# Mutating a minibinder against a TetR/AcrR family transcriptional regulator from Actinomycetes

Target sequence: MSSTNAAVAKQPPAGPRAEAKRRAIVTAARELFLREGFEVSVDAIASAAGVSKVTVYNHFGSKEALFIGVIKDSLDAPLGGALVTAIDGLADADDLREALAAAAHAWVRGTRTNPDVLALRNVVSRELHRFPELGAAWQQAGPERHHPAVADALRRLVDQGRLDIPDIEVAILQLYSLLLYPHLVFSAYGTTIDDDLTERLIAGGVDMFLGHYTPRLTKP

Starting binder: MTREELRRFLIDQLRELARFYRRRGGDSFRSRFFEPLIELVKDADDDQLEFLRFLISPLFGAAVASS

Backbone model:
Amino acid sequence: MSSTNAAVAKQPPAGPRAEAKRRAIVTAARELFLREGFEVSVDAIASAAGVSKVTVYNHFGSKEALFIGVIKDSLDAPLGGALVTAIDGLADADDLREALAAAAHAWVRGTRTNPDVLALRNVVSRELHRFPELGAAWQQAGPERHHPAVADALRRLVDQGRLDIPDIEVAILQLYSLLLYPHLVFSAYGTTIDDDLTERLIAGGVDMFLGHYTPRLTKP
Amino acid sequence: MTREELRRFLIDQLRELARFYRRRGGDSFRSRFFEPLIELVKDADDDQLEFLRFLISPLFGAAVASS
Repeated sequence: MSSTNAAVAKQPPAGPRAEAKRRAIVTAARELFLREGFEVSVDAIASAAGVSKVTVYNHFGSKEALFIGVIKDSLDAPLGGALVTAIDGLADADDLREALAAAAHAWVRGTRTNPDVLALRNVVSRELHRFPELGAAWQQAGPERHHPAVADALRRLVDQGRLDIPDIEVAILQLYSLLLYPHLVFSAYGTTIDDDLTERLIAGGVDMFLGHYTPRLTKP
Repeated sequence: MTREELRRFLIDQLRELARFYRRRGGDSFRSRFFEPLIELVKDADDDQLEFLRFLISPLFGAAVASS
């Protein structure tokens, strides 16, 4: 009795042809999500990609997973790796301000490199009430996906006595608010923050964060 | 405008931004980020308050223009 090819029937497609199909699906999905929002059908995405609806589900499993894949594809993988390295190194750095500024530059640059990242964030913003799963998708795949690594780095800095942070989750949200969210707000209104303003926001945001959380000596 | 007047003004702007986005529903994600900045404003010195004004005021203007 011949057996069914388990790689075809039960496993994600693999190989150069599967990679080409996955890329076509992501490309079509990105265009349609940006143009029509999350409501666009998987059928429409499949048609635009030149594949069947079944093929889309074989590659991604769900529409939410496809949206996650689109967000990840829009982010620059080498910049993401540099950011992870910078975050992981924060607690080992002698000059915390310089280290945090380097991480902030990598983080902001990674978010700004592809305008589709900001546009996808706007899709999430507009549609979250209708599709609550988009919030989790953005947290898993977007520029904020480094939350656990940032939390670990901040906890280590607190353990070393270099920062005094009563609530790590609030501190991470403050970093997002100082460094990332100006770009998201302006993109929702069709504008971007230029390079000079970006540099001032990074420098000021880093100084603000450290000024708030660096332990203070007893004062007279 | 005194430092304490500026501080109160910025806190009020941040609260208004948080309420504006929370009420609109579709932007509730953004409201969570304005409220954490209130803690920073409360402890800010003069230079930090000027930076926070520089950061917050354009965001407030953009949100009002979209209403």

All structures and binding changes here are computed, reflecting how a structure prediction model rates each variant's interface, and none is measured.

## Trial 1: p.Phe29Leu/p.Phe51Glu

Q: What happens when two binder phenylalanines lose their rings?

A: Predicted affinity decreases sharply. In the binder's second helix, Phe29 rests against target Arg121; in its third, Phe51 covers target Leu201, Gly204 and Gly205. The variant has no reliable pose. Glutamate probably suits that nonpolar patch poorly, though either mutation could be responsible.

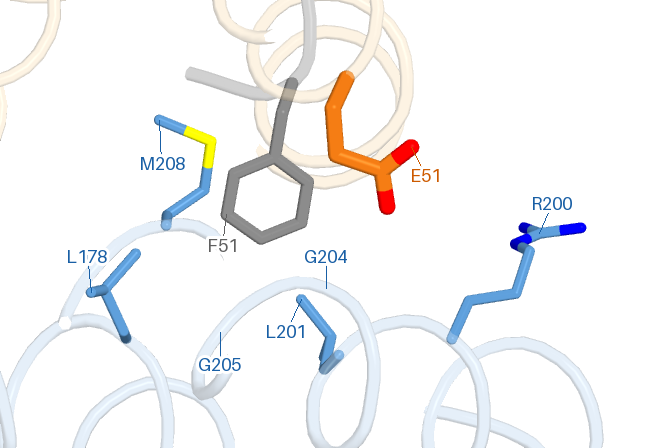
Close-up of p.Phe51Glu near target Leu201, Gly204 and Gly205, with the old side chain gray, the new one orange and target residues blue. Throughout, dashed lines are the polar contacts of just the one model drawn; some don't hold up in repeat predictions, and the text doesn't count them.

## Trial 2: p.Asp27Leu/p.Phe51Asn

Q: How do leucine at 27 and an amide at 51 fare?

A: They are predicted to weaken binding greatly. Binder Asp27 has no lasting target contact, so suspicion falls on Asn51, likely too small and polar to cover the patch. The model cannot place this variant with confidence.

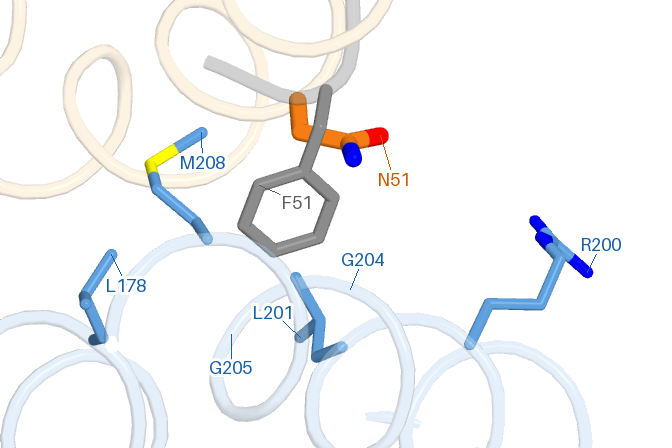
Close-up of p.Phe51Asn with target Leu201, Gly204 and Gly205.

## Trial 3: p.Arg30Asn/p.Pro36Tyr

Q: What follows from replacing an arginine and a proline in the second helix?

A: The variant comes out behind in the prediction. Binder Arg30 hydrogen-bonds to target Asn122 but lies near the like-charged Arg121; Asn30 bonds to Arg121 instead. Tyr36 keeps proline's contact with target Leu173 and adds Val170, but loses the backbone hydrogen bond to Gln174. Binder Phe29 also gains target Leu128. The lost bonds may outweigh these gains.

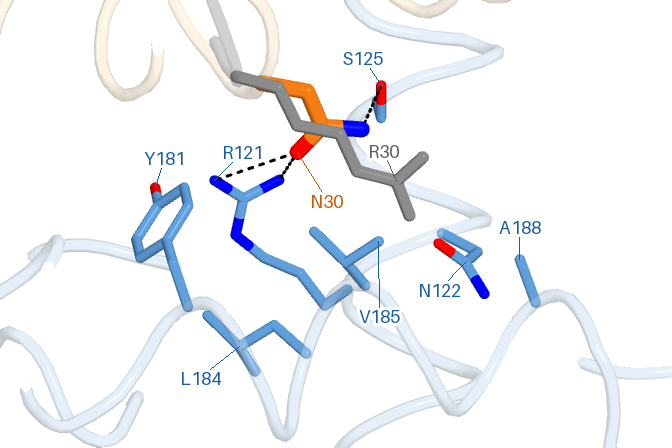
Close-up of p.Arg30Asn with target Arg121 and Asn122.

## Trial 4: p.Leu40Pro/p.Ala63Phe

Q: What do proline at 40 and a ring at 63 do?

A: They are predicted to diminish binding, and the pose becomes uncertain. Binder Leu40 nestles among target Gln174, Leu178, Met208 and His212, while Ala63 only grazes target Tyr189. Proline could both underfill Leu40's site and distort the second helix.

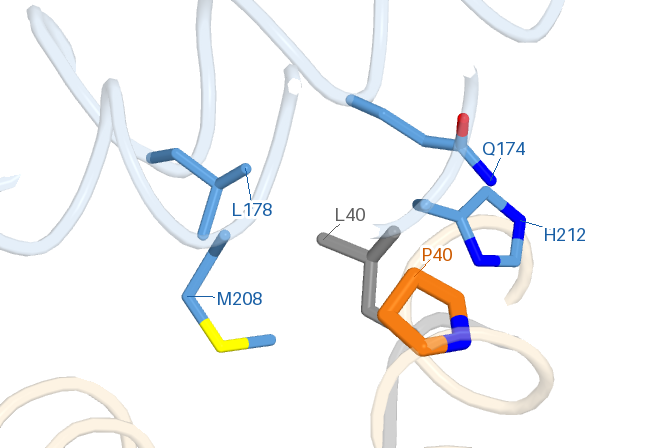
Close-up of p.Leu40Pro with target Gln174, Leu178, Met208 and His212.

## Trial 5: p.Leu52Arg/p.Ala63Gly

Q: How does the third helix respond to arginine and glycine?

A: Predicted affinity decreases steeply, with no dependable pose. Binder Leu52 lies against target Met208, an oily neighbor for a charged arginine. Glycine at 63 may also loosen the helix.

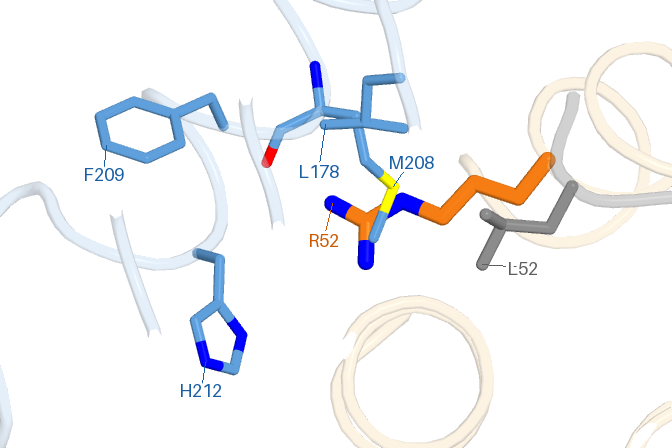
Close-up of p.Leu52Arg near target Met208, with the variant laid onto the earlier design's pose.

## Trial 6: p.Phe29Thr/p.Arg30Lys/p.Asp43Gly/p.Phe51Lys

Q: What is the effect of changing these four positions together?

A: The variant comes out far behind in the prediction and cannot be placed reliably. All four original side chains meet the target, including binder Asp43 at target His212. Losing the rings at 29 and 51 plausibly costs much of the packing, but no mutation is isolated.

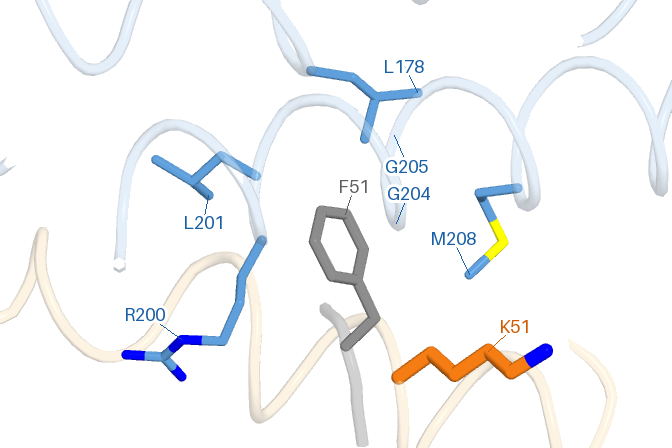
Close-up of p.Phe51Lys with target Leu201, Gly204 and Met208.

## Trial 7: p.Pro36Ser/p.Leu40Lys

Q: What if two nonpolar residues in the second helix become polar?

A: This is predicted to weaken binding severely, leaving the pose unresolved. Serine offers target Leu173 less nonpolar surface than binder Pro36 does, and Lys40 would bring a charge toward target Leu178 and Met208.

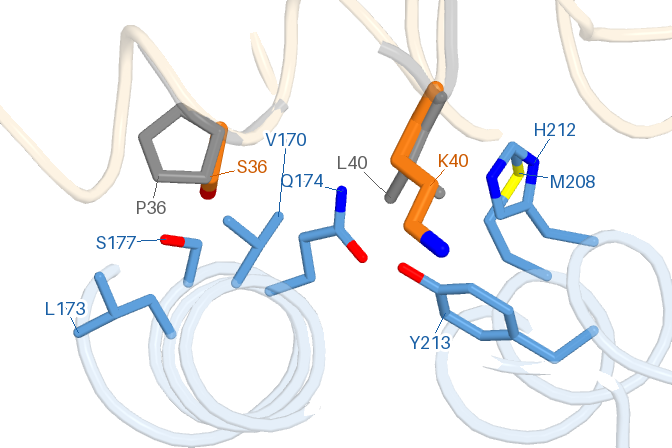
Close-up of p.Leu40Lys/p.Pro36Ser near target Leu173, Gln174 and Met208, with the variant laid onto the earlier design's pose.

## Trial 8: p.Leu55Lys/p.Pro58Lys

Q: How does a pair of lysines in the third helix fare?

A: Predicted affinity decreases greatly. Binder Leu55 contacts target Leu178 and Pro182, and binder Pro58 meets target Phe186. No convincing pose emerges, perhaps because these hydrophobic partners cannot compensate for burying charges.

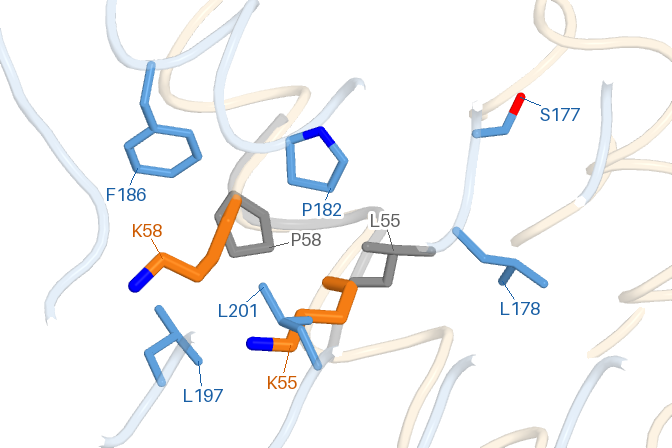
Close-up of p.Leu55Lys/p.Pro58Lys near target Leu178, Pro182 and Phe186, with the variant laid onto the earlier design's pose.

## Trial 9: p.Phe33Tyr/p.Pro36Met/p.Phe54Glu/p.Leu59His

Q: What comes of these substitutions across two helices?

A: They are predicted to diminish binding, and the placement is doubtful. Binder Phe33 sits against target Leu173, Tyr176 and Tyr181, with Pro36 also on Leu173. Binder Phe54 covers target Leu197 and Leu201, and Leu59 meets target Val185. Putting polar groups on those last two patches is a plausible cause.

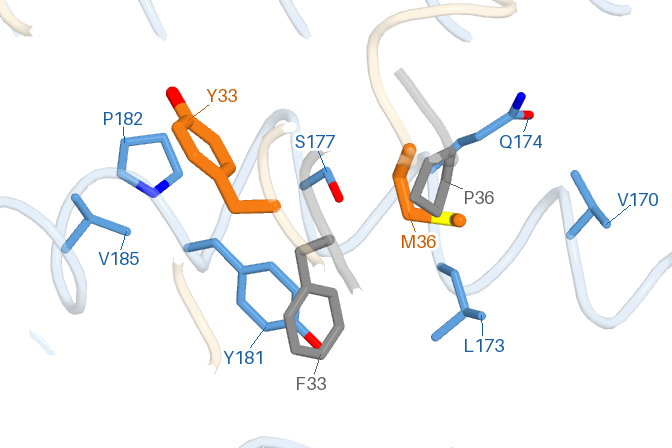
Close-up of p.Phe33Tyr/p.Pro36Met with target Leu173, Ser177 and Tyr181.

## Trial 10: p.Gly26Asp/p.Phe29Arg

Q: What does adding two opposite charges do?

A: The variant comes out behind in the prediction, without a trustworthy pose. Binder Gly26, in a loop, has no stable target contact to lose. Arg29, however, replaces a ring lying against target Arg121 with a positive charge that may repel it.

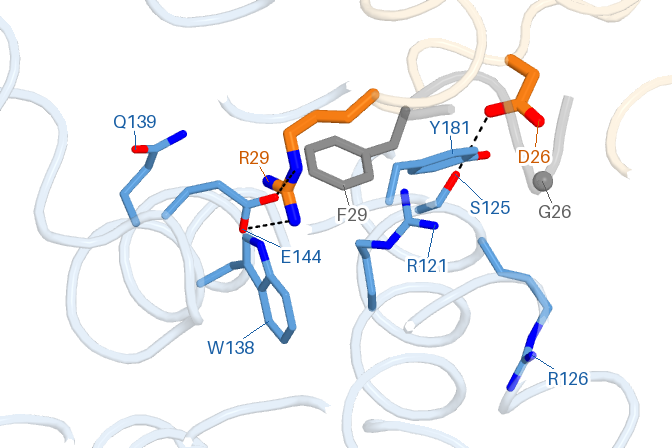
Close-up of p.Phe29Arg/p.Gly26Asp with target Arg121, Ser125 and Tyr181.

## Trial 11: p.Glu39Lys/p.Leu55Gln

Q: How do a charge reversal and a new amide fare?

A: They are predicted to weaken binding substantially, and the pose is unclear. Binder Glu39 only brushes target Gln174 and His212. Gln55 is the likelier cause: like lysine earlier, it offers a polar tip to target Leu178 and Pro182.

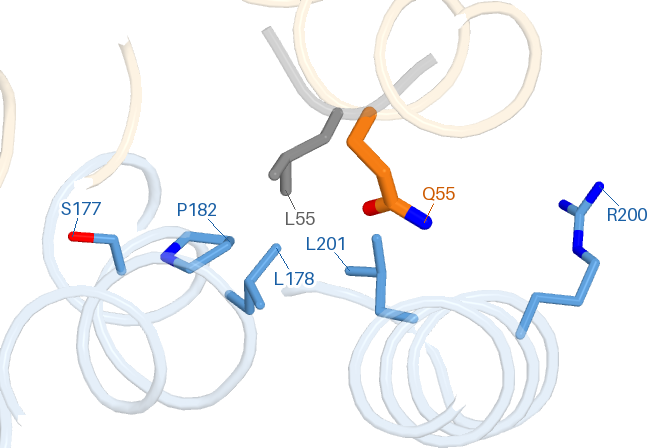
Close-up of p.Leu55Gln near target Leu178 and Pro182, with the variant laid onto the earlier design's pose.

## Trial 12: p.Phe51Arg/p.Leu55Val

Q: What happens with arginine at 51 and a shorter side chain at 55?

A: Predicted affinity decreases sharply, and no firm pose is found. Binder Arg51 puts a charge where a ring covers the target's glycines, while Val55, though nonpolar, may not reach target Leu178 and Pro182. The starting design remains the running best.

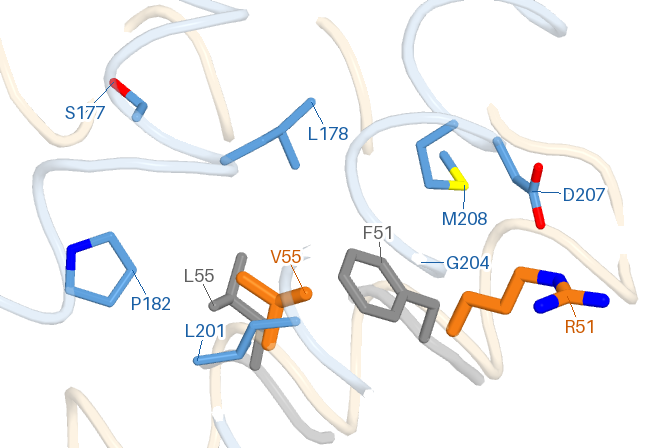
Close-up of p.Phe51Arg/p.Leu55Val with target Leu178, Pro182, Leu201 and Gly204.

## Trial 13: p.Gly26Asp/p.Arg32Gln/p.Phe33Tyr/p.Gly61Ser

Q: What is the effect of these four polar replacements?

A: They are predicted to boost binding, and all carry forward in the new running best. Binder Asp26 forms a salt bridge with target Arg121 and a hydrogen bond to Ser125. Tyr33 keeps the ring contacts with target Tyr176 and Tyr181 and the backbone bond to Ser177, giving up Leu173 but adding a hydrogen bond to Glu144. Gln32, like the arginine before it, touches the target only lightly, and position 61 still makes no lasting contact.

The new polar pairings probably help. Asp26 and Tyr33 also appear in trials 10 and 9, where their companion mutations may mask any benefit.

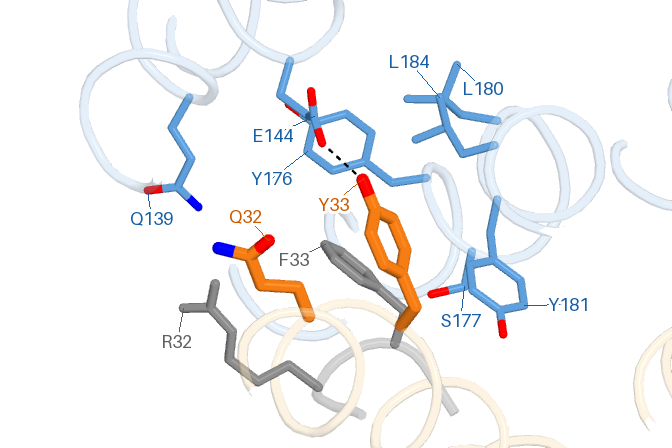
Close-up of p.Phe33Tyr/p.Arg32Gln with target Gln139, Glu144, Tyr176 and Tyr181.

## Trial 14: p.Phe34Val/p.Ser66Ala

Q: What follows from trimming two side chains?

A: Predicted affinity increases, making this the running best. Binder Val34 loses the phenylalanine's steady contact with target Tyr181, while Ala66 rests on target Tyr189 as serine does. These contacts do not explain the gain.

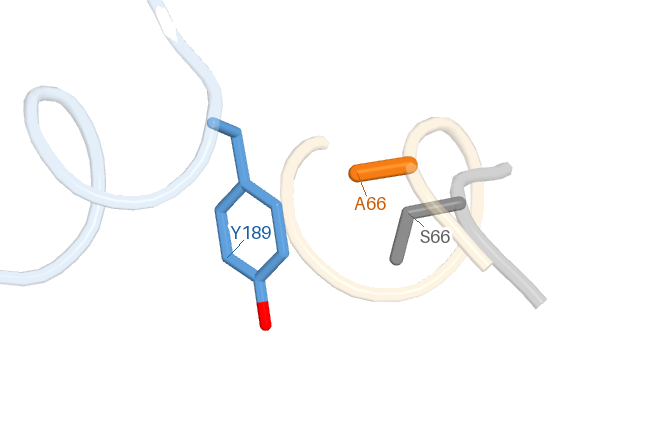
Close-up of p.Ser66Ala with target Tyr189.

## Trial 15: p.Asp27Glu/p.Phe51Tyr

Q: What do a longer acid and an added hydroxyl do?

A: They are predicted to strengthen binding, and both join the running best. Binder Tyr51 keeps a ring over target Gly204, Gly205 and Met208 and adds hydrogen bonding to the backbone of Leu201 and Gly205. Glycines leave backbone accessible, which may suit a flat ring with a hydroxyl. Binder Glu27 now skims target Leu128, and Gln32 settles against target Leu173, so the credit may be shared.

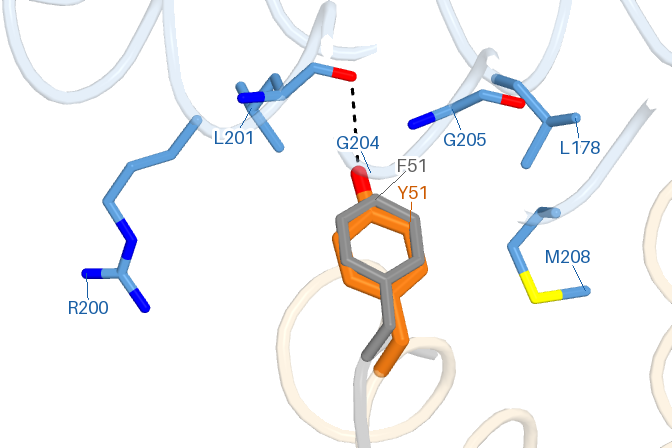
Close-up of p.Phe51Tyr with target Leu201, Gly204, Gly205 and Met208.

## Trial 16: p.Gln13Arg/p.Asp43Ala/p.Asp47Glu/p.Tyr51Lys

Q: How does this redistribution of charge fare?

A: It comes out far behind the running best in the prediction, with an uncertain pose. Binder Gln13, in the first helix, and Asp47 have no persistent target contacts. Ala43 shortens the side chain meeting target His212, and Lys51 removes both ring and hydroxyl, probably the greater loss.

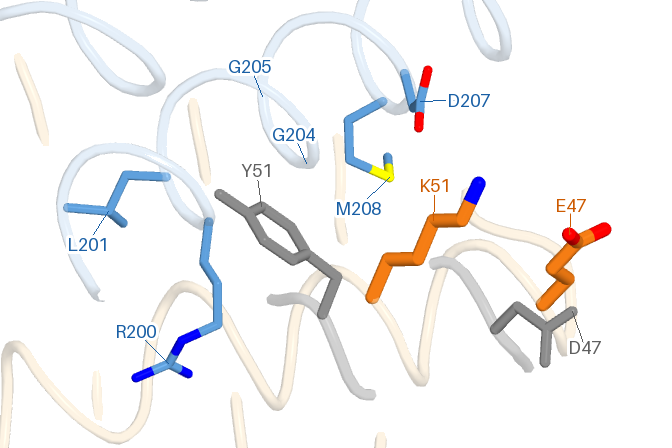
Close-up of p.Tyr51Lys/p.Asp47Glu with target Leu201, Gly204 and Asp207.

## Trial 17: p.Phe29Ala/p.Ala62Pro

Q: What do alanine at 29 and proline at 62 do?

A: They are predicted to diminish binding greatly. In the running best, binder Phe29 contacts target Arg121, Tyr181 and Leu184; Ala29 merely brushes Arg121. Pro62 loses alanine's contacts with target Phe186 and Tyr189, and binder Ala66 also leaves Tyr189, suggesting a disturbed helix end. A new hydrogen bond from binder Gln32 to target Gln139 apparently cannot compensate.

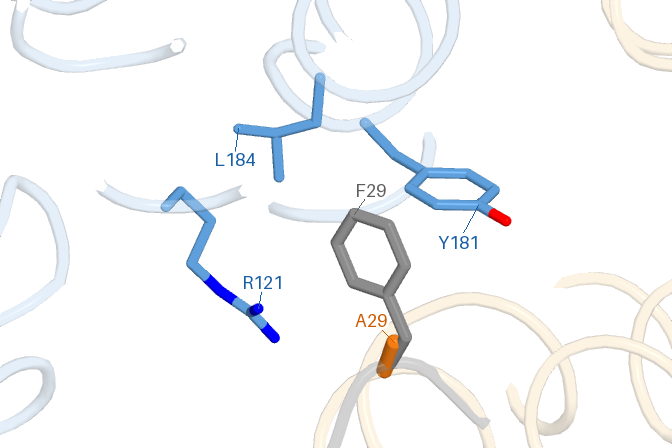
Close-up of p.Phe29Ala with target Arg121, Tyr181 and Leu184.

## Trial 18: p.Ser28Ala/p.Tyr51Phe

Q: What happens when two hydroxyls are removed?

A: Predicted affinity decreases sharply. Binder position 28 grazes target Arg121 and Leu128 either way. Phe51 still covers the target's glycine patch but cannot hydrogen-bond to its backbone. Together with trial 15, this suggests that the tyrosine hydroxyl matters, although Ala28 may contribute.

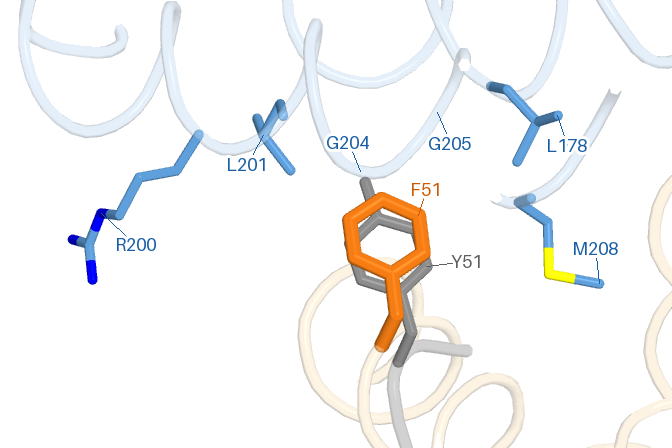
Close-up of p.Tyr51Phe with target Leu201, Gly204, Gly205 and Met208.

## What this target wants from a binder

The overall best is the trial 15 design, which combines the mutations of trials 13, 14 and 15. It comes out far ahead of the start in the prediction, with a confidently modelled interface.

Final binder: MTREELRRFLIDQLRELARFYRRRGDESFRSQYVEPLIELVKDADDDQLEYLRFLISPLFSAAVAAS

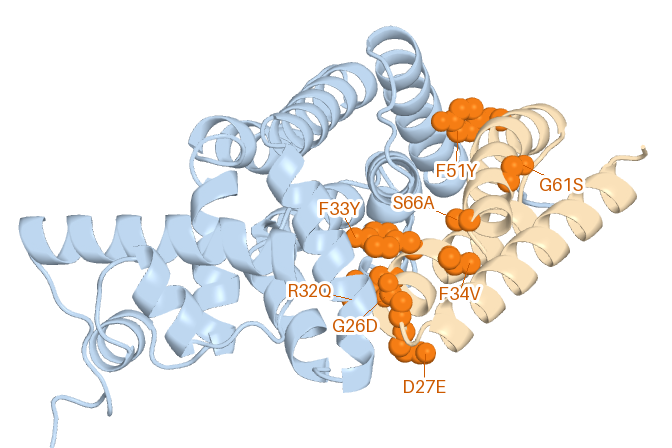
The whole final complex, with the target pale blue, the binder pale orange and side chains that differ from the start as orange spheres.

The predictions favor aromatic rings at binder positions 29, 33 and 51: phenylalanine against target Arg121, Tyr181 and Leu184, a tyrosine reaching Glu144, and a tyrosine over Gly204 and Gly205 that bonds to the backbone. They also favor an acid at binder position 26, beside target Arg121.

Around these, the preferred design keeps nonpolar side chains: binder Pro36 on target Leu173, Leu37 on Tyr181, Leu40 on Leu178, Leu52 on Met208, Phe54 on Leu197 and Leu201, Leu59 on Val185, and Ala62 and Ala66 on Tyr189. Binder Leu55 is not among the final contacts, but every variant replacing it comes out far behind in the prediction.

The predictions disfavor charges or amides on the hydrophobic patches, loss of the ring at 29 or 51, and new prolines at 40 or 62. Since every trial combines mutations, each single-position preference remains an inference.